The target is a bacterial DUF4878 domain-containing protein.

Target sequence: MRRLILVLCMVTSLLACSRPAPTLQPTPFADPADEIRAVVTRYLDAVYHGRAGEAWLMHSRATNQGESFDEFAEVVRIAAELGPRIEILQIDPPEIRGDQASVIVVQRLGPRVSTYMFRLVYEDGFWKIHNPRDLVPQP

Starting minibinder sequence: MLTEEEPLAPLAKFKEFMSRFLAKKYGLSLEALRRAFKSELQAAVRKHVSGGSQQMFLPILELRPDDEEDERRRRAQ

Predicted complex (target, then binder):
């Protein structure tokens, strides 16, 4: 009978009581505002190029609740027909309040310009596109 | 005006899709949606559509010509 003997070399430093020397605190790597603008940029790029799966994964959990991915994918498919003609003119600096944010986006289609405010929430370690349905009962 | 004609066909196709989507999913009148002013469509979208689809309908609807502006322009010719 072969016995498998695993020799585990554990280096434990749980009792290392070191007085911290003056060190450079690591700065947060990403400015939340830069992360949020990147999320909105990537989301719009995914939508306008027909990448429904990528856009869906960028939604907050509440945003996807009650919506079929297949229906959303059909909406993305038709929106992507506009994509080659859409220009994103501006993504404003986001307004950030705790784990929530809003970003104004300006886009153009030929001579036409629109302004729309995206909302975001910080969820599961990421900024997510957030548009949950209102829970108000319909008449 | 040739520049306005080029972007309008894709917007019209999108609006027809959205009208059929609203009619089918929420039991709205397709003929009423086809005749609706832009602001009435935006209100219907805000009332009924949520999640990711609303995030697409509203920004793209905003790009459509204003029905009132088109009427004013037609009178100015």
């Amino acid at each position: 009978m072969r016995r498998l003997i695993l020799v585990l070399c554990m280096v434990t430093s749980l009792l290392a009581c070191s007085r911290p020397a003056p060190t450079l605190q690591p700065t947060p790597f990403a400015d939340p505002a830069d992360e949020i603008r990147a999320v909105v940029t990537r989301y719009l790029d995914a939508v306008y190029h027909g990448r429904a799966g990528e856009a869906w994964l960028m939604h907050s959990r509440a945003t996807n609740q009650g919506e079929s991915f297949d229906e959303f994918a059909e909406v993305v498919r038709i929106a992507a027909e506009l994509g080659p003609r859409i220009e994103i003119l501006q993504i404003d600096p986001p307004e950030i309040r705790g784990d929530q944010a809003s970003v104004i986006v300006v886009q153009r289609l030929g001579p036409r310009v629109s302004t729309y405010m995206f909302r975001l929430v910080y969820e599961d370690g990421f900024w997510k596109i957030h548009n949950p349905r209102d829970l108000v009962p319909q008449p | 005006m040739l520049t306005e004609e080029e972007p309008l066909a894709p917007l019209a196709k999108f609006k027809e899709f959205m009208s059929r989507f609203l009619a089918k999913k929420y039991g709205l009148s397709l003929e009423a949606l086809r005749r609706a002013f832009k602001s009435e469509l935006q209100a219907a979208v805000r009332k009924h559509v949520s999640g990711g689809s609303q995030q697409m309908f509203l920004p793209i609807l905003e790009l459509r010509p204003d029905d009132e502006e088109d009427e004013r322009r037609r009178r100015a010719q």

All structures and outcomes described here are computed predictions, not measurements.

## Design 1: P10E/F17K

In the binder's first helix, P10 rests on target L82 and R85, and F17 on target E74, V75 and I78. Consider P10E/F17K: it is predicted to help binding, and the variant becomes the current lead.

E10 keeps the proline's neighbors. K17 still touches target I78 and takes over from binder K13 a salt bridge to target E81, while binder F21 settles against target E74 and I78. That added packing may explain the gain, though neither replacement can be credited alone.

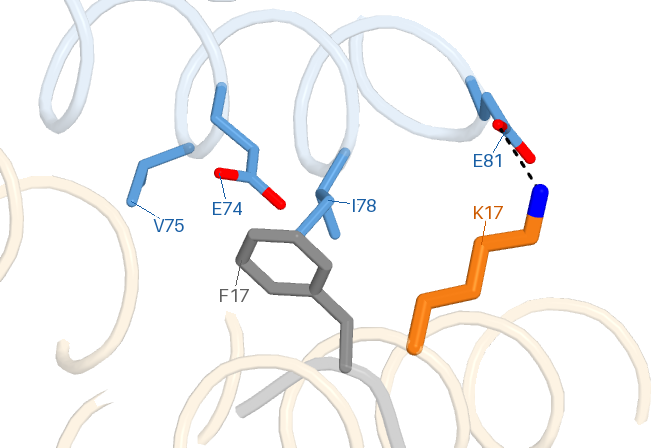
F17K beside target E74, V75, I78 and E81, with the old side chain gray, the new one orange and target residues blue. The close-ups each come from a single predicted structure, whose polar contacts are dashed; the discussion ignores those that don't recur across predictions.

## Design 2: E10D/I60W

Binder E10 touches target L82 and R85; I60, in the fourth helix, sits among target Y48, A79 and I86. In the calculations, E10D/I60W appears to compromise binding and is dropped.

D10 pairs with target R85 but leaves L82. W60 gives up target Y48 and A79 for L82, Q107, L109 and S114, suggesting that the indole is too large for the isoleucine's niche.

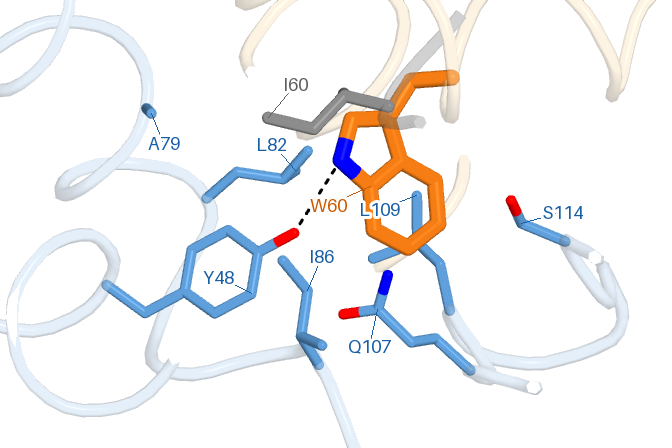
I60W with target Y48, A79, L82, I86, Q107, L109 and S114.

## Design 3: E4L/L63E

Binder E4 touches target P111 and forms a salt bridge with R112. Binder L63 nestles against target I86, R108, L109 and S114, with a backbone hydrogen bond to R112. Predicted affinity for the E4L/L63E variant goes down sharply.

No reliable bound arrangement emerges. Removing an ion pair and putting a carboxylate against nonpolar side chains could both be costly.

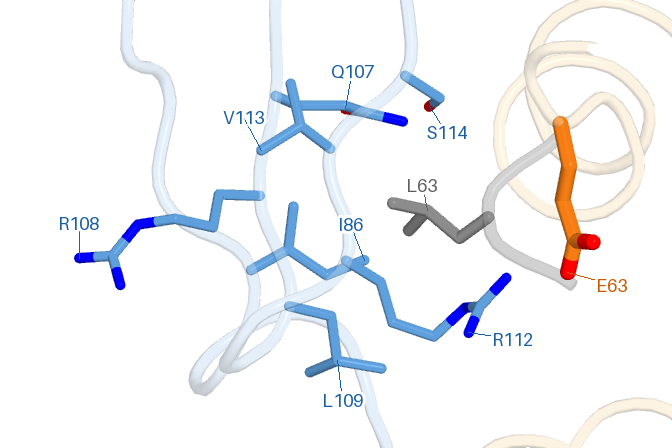
L63E overlaid on the lead's pose, near target I86, L109, R112 and S114.

## Design 4: P7V/K25R

Binder P7 lies against target L109 and P111, while K25, farther along the same helix, forms a salt bridge with target E71. Per the model, P7V/K25R probably impairs recognition of the target severely.

The variant cannot be placed with confidence. Valine stays nonpolar and arginine stays positive, so the old contacts do not explain the loss.

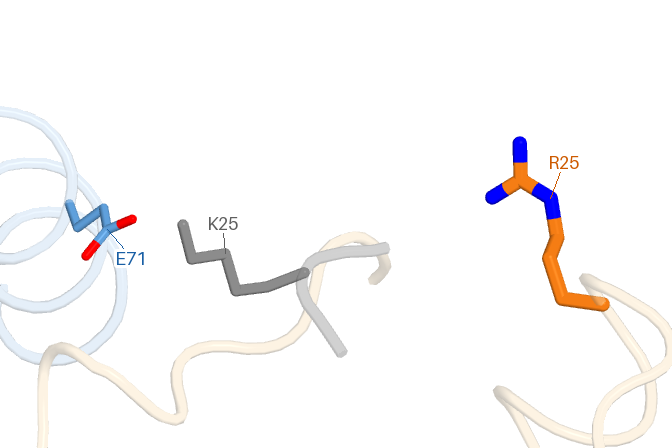
K25R overlaid on the lead's pose, beside target E71.

## Design 5: S53H/L58M

In the fourth helix, binder S53 hydrogen-bonds to target E67 and touches V75; binder L58 leans on target Y116. Judged against the current lead, the S53H/L58M variant's predicted hold is much looser.

H53 reaches target E71 and F72, bonding to the latter's backbone, but abandons E67. M58 finds no steady partner. Binder G52 and Q54 also lose hydrogen bonds, so the new contacts may be poor compensation for a disturbed polar network.

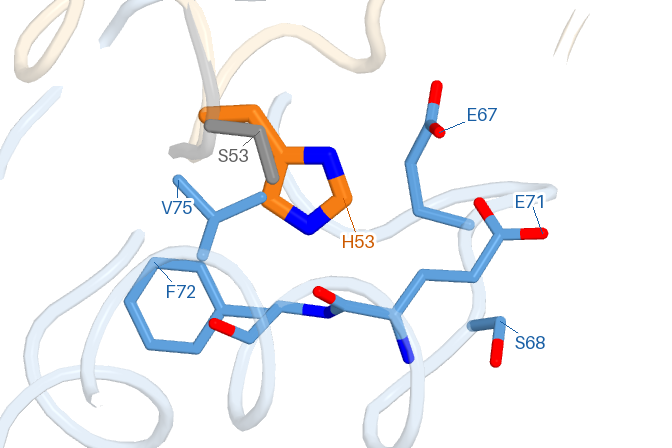
S53H with target E67, S68, E71, F72 and V75.

## Design 6: L11Y/S53W

Binder L11 touches target L109, and S53 engages target E67 and V75. By prediction, L11Y/S53W may render the binder far less potent at binding than the current lead.

Y11 retains target L109, and W53 keeps a hydrogen bond to target E67 while spreading onto E71 and F72. However, binder E4, P7 and E10 each lose a contact. The larger rings may nudge the first helix out of position.

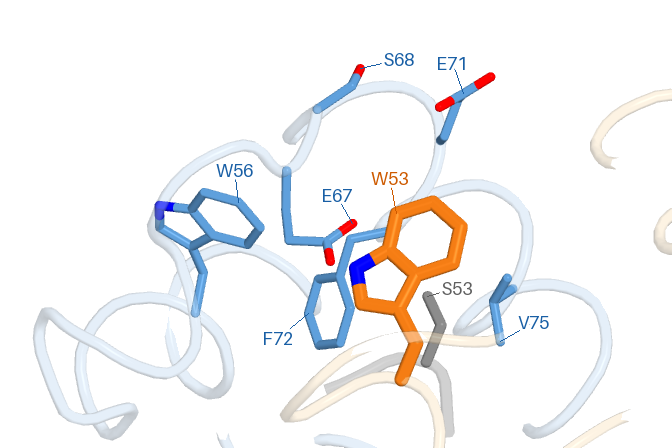
S53W with target W56, E67, S68, E71, F72 and V75.

## Design 7: K25N/S53W

Binder K25 and S53 engage two target glutamates, E71 and E67 respectively. Take K25N/S53W: it is expected to hurt binding badly.

The binding geometry is uncertain. Short, neutral asparagine cannot replace the lysine's salt bridge, and tryptophan may crowd a site that suits serine, but their effects cannot be separated.

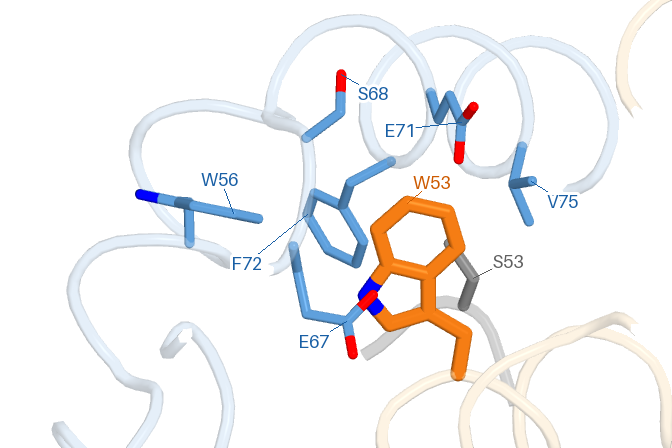
S53W near target E67, E71, F72 and V75.

## Design 8: P7M/Q54H

Binder P7 contacts target L109 and P111, and Q54 hydrogen-bonds to target N131. As computed, P7M/Q54H appears to compromise binding heavily.

The binder shifts on the target. M7 adds a contact with target R112, but H54 only grazes target V75. Binder positions 51 and 54 both lose their bonds to target N131, and E4 loses its salt bridge. These polar losses are a plausible cause.

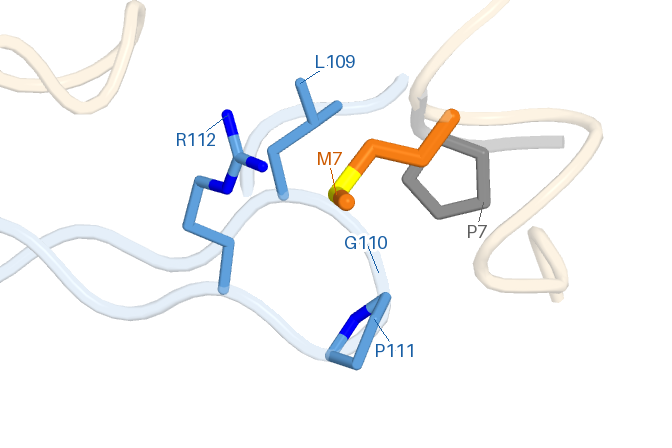
P7M with target L109, G110, P111 and R112.

## Design 9: L8R/L63E

Binder L8 just brushes target R112, while L63 occupies the patch around target I86 and L109. Predicted affinity for the L8R/L63E variant falls steeply.

E63 gains a salt bridge to target R112 but forfeits the leucine's packing, and R8 brings a positive charge close to that same arginine. One ion pair probably cannot offset both the repulsion and the lost nonpolar contact.

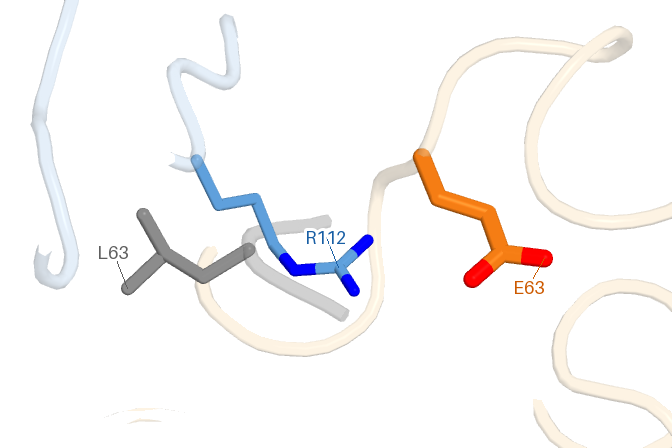
L63E beside target R112, with the old binder overlaid on the new pose.

## Design 10: F21Y/S50D

Binder F21 covers target E74, V75 and I78; S50, in a loop, touches target R133. Per the model, F21Y/S50D probably impairs recognition greatly.

No dependable complex results. Although aspartate might be expected to suit a nearby arginine, its charge or the tyrosine's hydroxyl could be costly to shield from water. This remains conjecture.

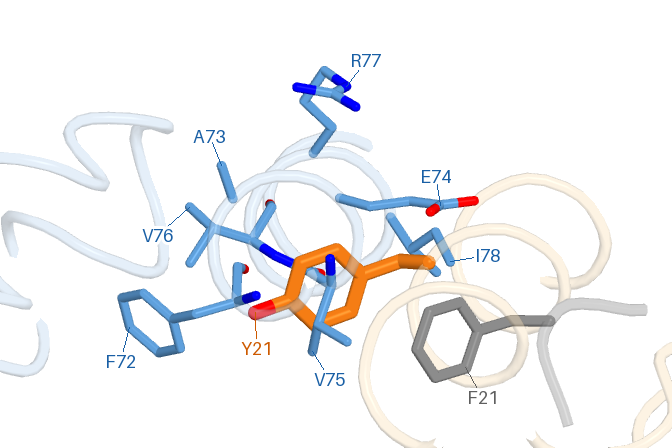
F21Y overlaid on the lead's pose, near target E74, V75 and I78.

## Design 11: E4G/Q54G

Binder E4 pairs with target R112, and Q54 bonds to target N131. Against the current lead, the E4G/Q54G variant's modelled hold is far looser.

Its placement is unresolved. Glycine removes both polar side chains and tends to destabilize helices, either of which could contribute.

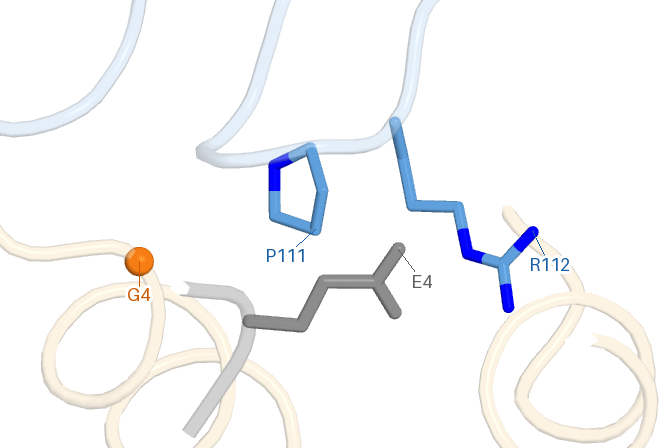
E4G with target P111 and R112.

## Design 12: F57Y/P65V

Binder F57 rests on target V75, and P65, just beyond the fourth helix, on target R112. F57Y/P65V may, by computation, make the binder much less potent at binding, so design 1 remains the current lead.

There is no trustworthy structure to interpret. A hydroxyl may be unwelcome beside the target valine, or the loop may need proline's rigidity.

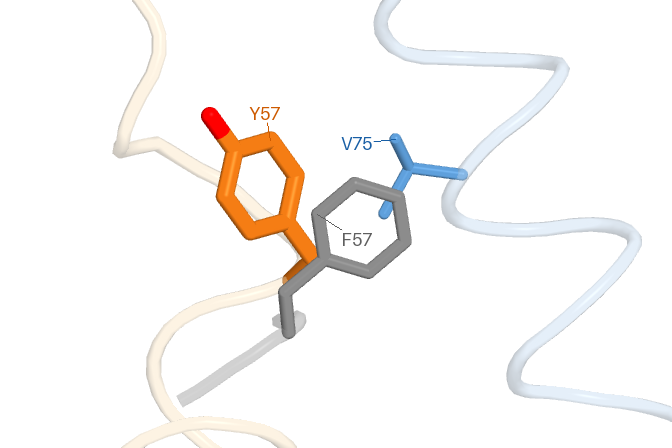
F57Y beside target V75.

## Design 13: P7A/R64F

Binder P7 sits on target L109 and P111, whereas loop residue R64 scarcely reaches target R112. Now consider P7A/R64F: it is predicted to help binding, and both replacements join P10E/F17K in the current lead.

A7 touches target L109 and R112, while F64 remains peripheral. Binder M1 now meets target G110, and L2 meets target R85 and L109. Alanine may let the start of the helix settle, and removing R64 may ease repulsion from target R112; neither effect is isolated.

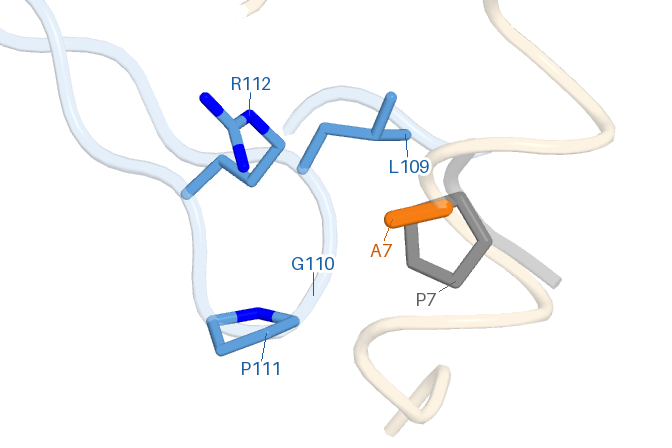
P7A with target L109, G110, P111 and R112.

## Design 14: A7L/E10K

Binder A7 contacts target L109 and R112; E10 touches target L82 and, in this lead, forms a salt bridge with R85. In the calculations, A7L/E10K appears roughly neutral and is not kept.

L7 adds target P111. K10 lies near the like charge of target R85 but pairs with E81, and the binder's N-terminus loses some packing. Gains and losses seem to cancel.

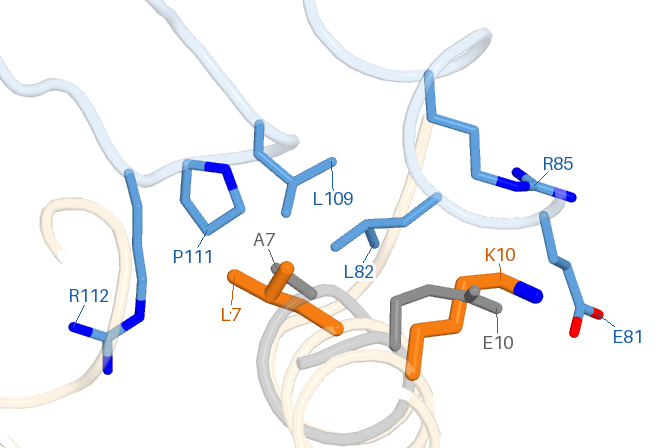
A7L/E10K with target E81, L82, R85, L109, P111 and R112.

## Design 15: E4D/L63F

Binder E4 pairs with target R112, and L63 fits between target I86 and the strands bearing L109 and S114. Predicted affinity for the E4D/L63F variant stays about the same, leaving the lead unchanged.

D4 preserves the salt bridge. F63 covers the same patch plus target Q107, though without the backbone bond to R112. Keeping an acid at one site and a hydrophobe at the other likely explains the tolerance.

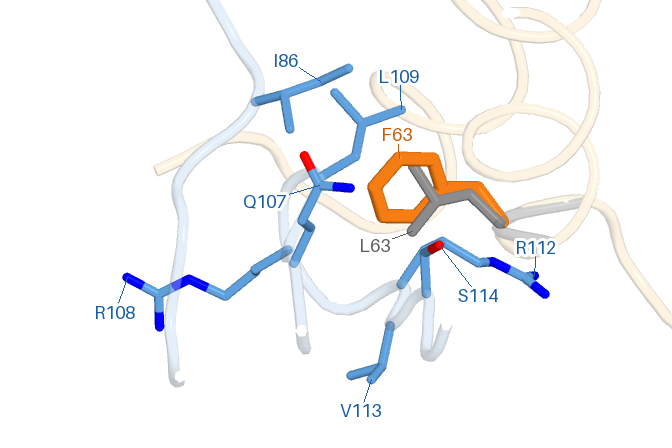
L63F among target I86, Q107, R108, L109, R112, V113 and S114.

## Design 16: L2F/F14Y

Binder L2 lies on target R85 and L109, and F14 on target I78 and L82. Per the model, L2F/F14Y probably leaves recognition essentially intact, and the current lead stands.

F2 adds target G110 and Y14 adds target A79, while binder M1, E10 and L63 each shed a contact. Packing seems merely redistributed.

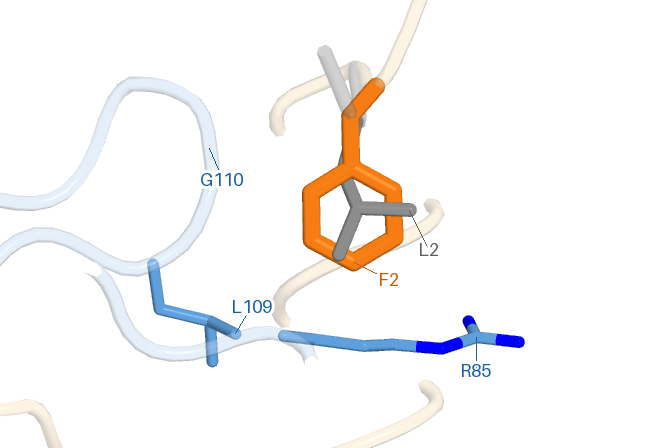
L2F with target R85, L109 and G110.

## Design 17: T3M/E10L

Binder T3 skims target P111; E10 touches target L82 and pairs with R85. By prediction, T3M/E10L may leave the binder about as potent at binding as the current lead, and it is not adopted.

M3 stays marginal, and L10 lies against target E81 and R85 without an ion pair. Binder K13 replaces K17 as the partner of target E81. Extra packing by binder L11 and F14 may offset the lost bridge.

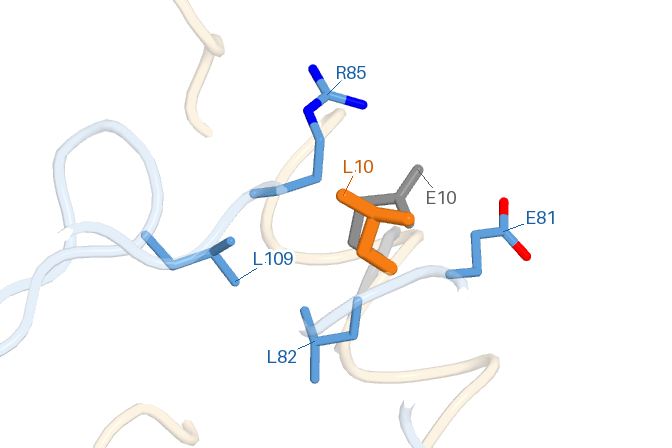
E10L with target E81, L82, R85 and L109.

## The resulting binder

Design 13, carrying P7A/P10E/F17K/R64F, is the best overall. It ranks far above the start, and its interface is predicted with confidence.

Final sequence: MLTEEEALAELAKFKEKMSRFLAKKYGLSLEALRRAFKSELQAAVRKHVSGGSQQMFLPILELFPDDEEDERRRRAQ

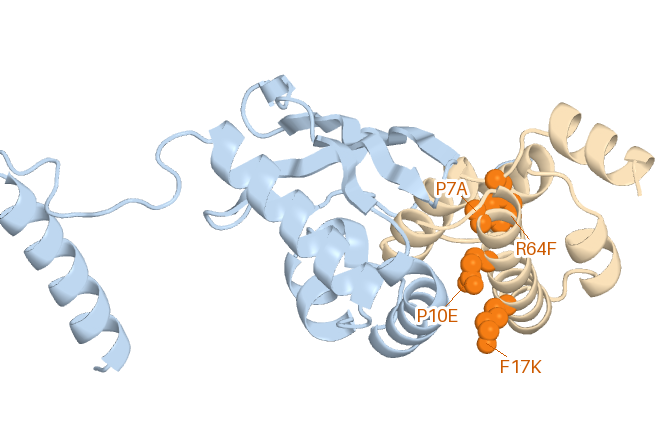
The final complex, with the target pale blue, the binder pale orange and side chains that differ from the start as orange spheres.

## What the target asks of a binder

Because the replacements come in pairs, preferences at single positions are inferences. The predictions favor a nonpolar core supplied by two binder helices: aromatic residues at 14 and 21 over target I78, M56 and F57 against target V75, isoleucine at 60 against target Y48 and A79, and leucine or phenylalanine at 63 beside target I86 and L109.

Around that core they favor matched polar partners: an acid at binder position 4 for target R112, a lysine at 17 or 13 for target E81, lysine at 25 for target E71, a small serine at 53 for target E67, and glutamine at 54 for target N131. With F64 present, alanine or leucine serves at position 7, and positions 2, 3 and 10 tolerate some variety.

The predictions argue against a charge at binder position 63, bulky rings at 53 or 60, added positive charge near target R112, and removal of the polar anchors. Even conservative replacements at 21, 25 and 57 warrant caution.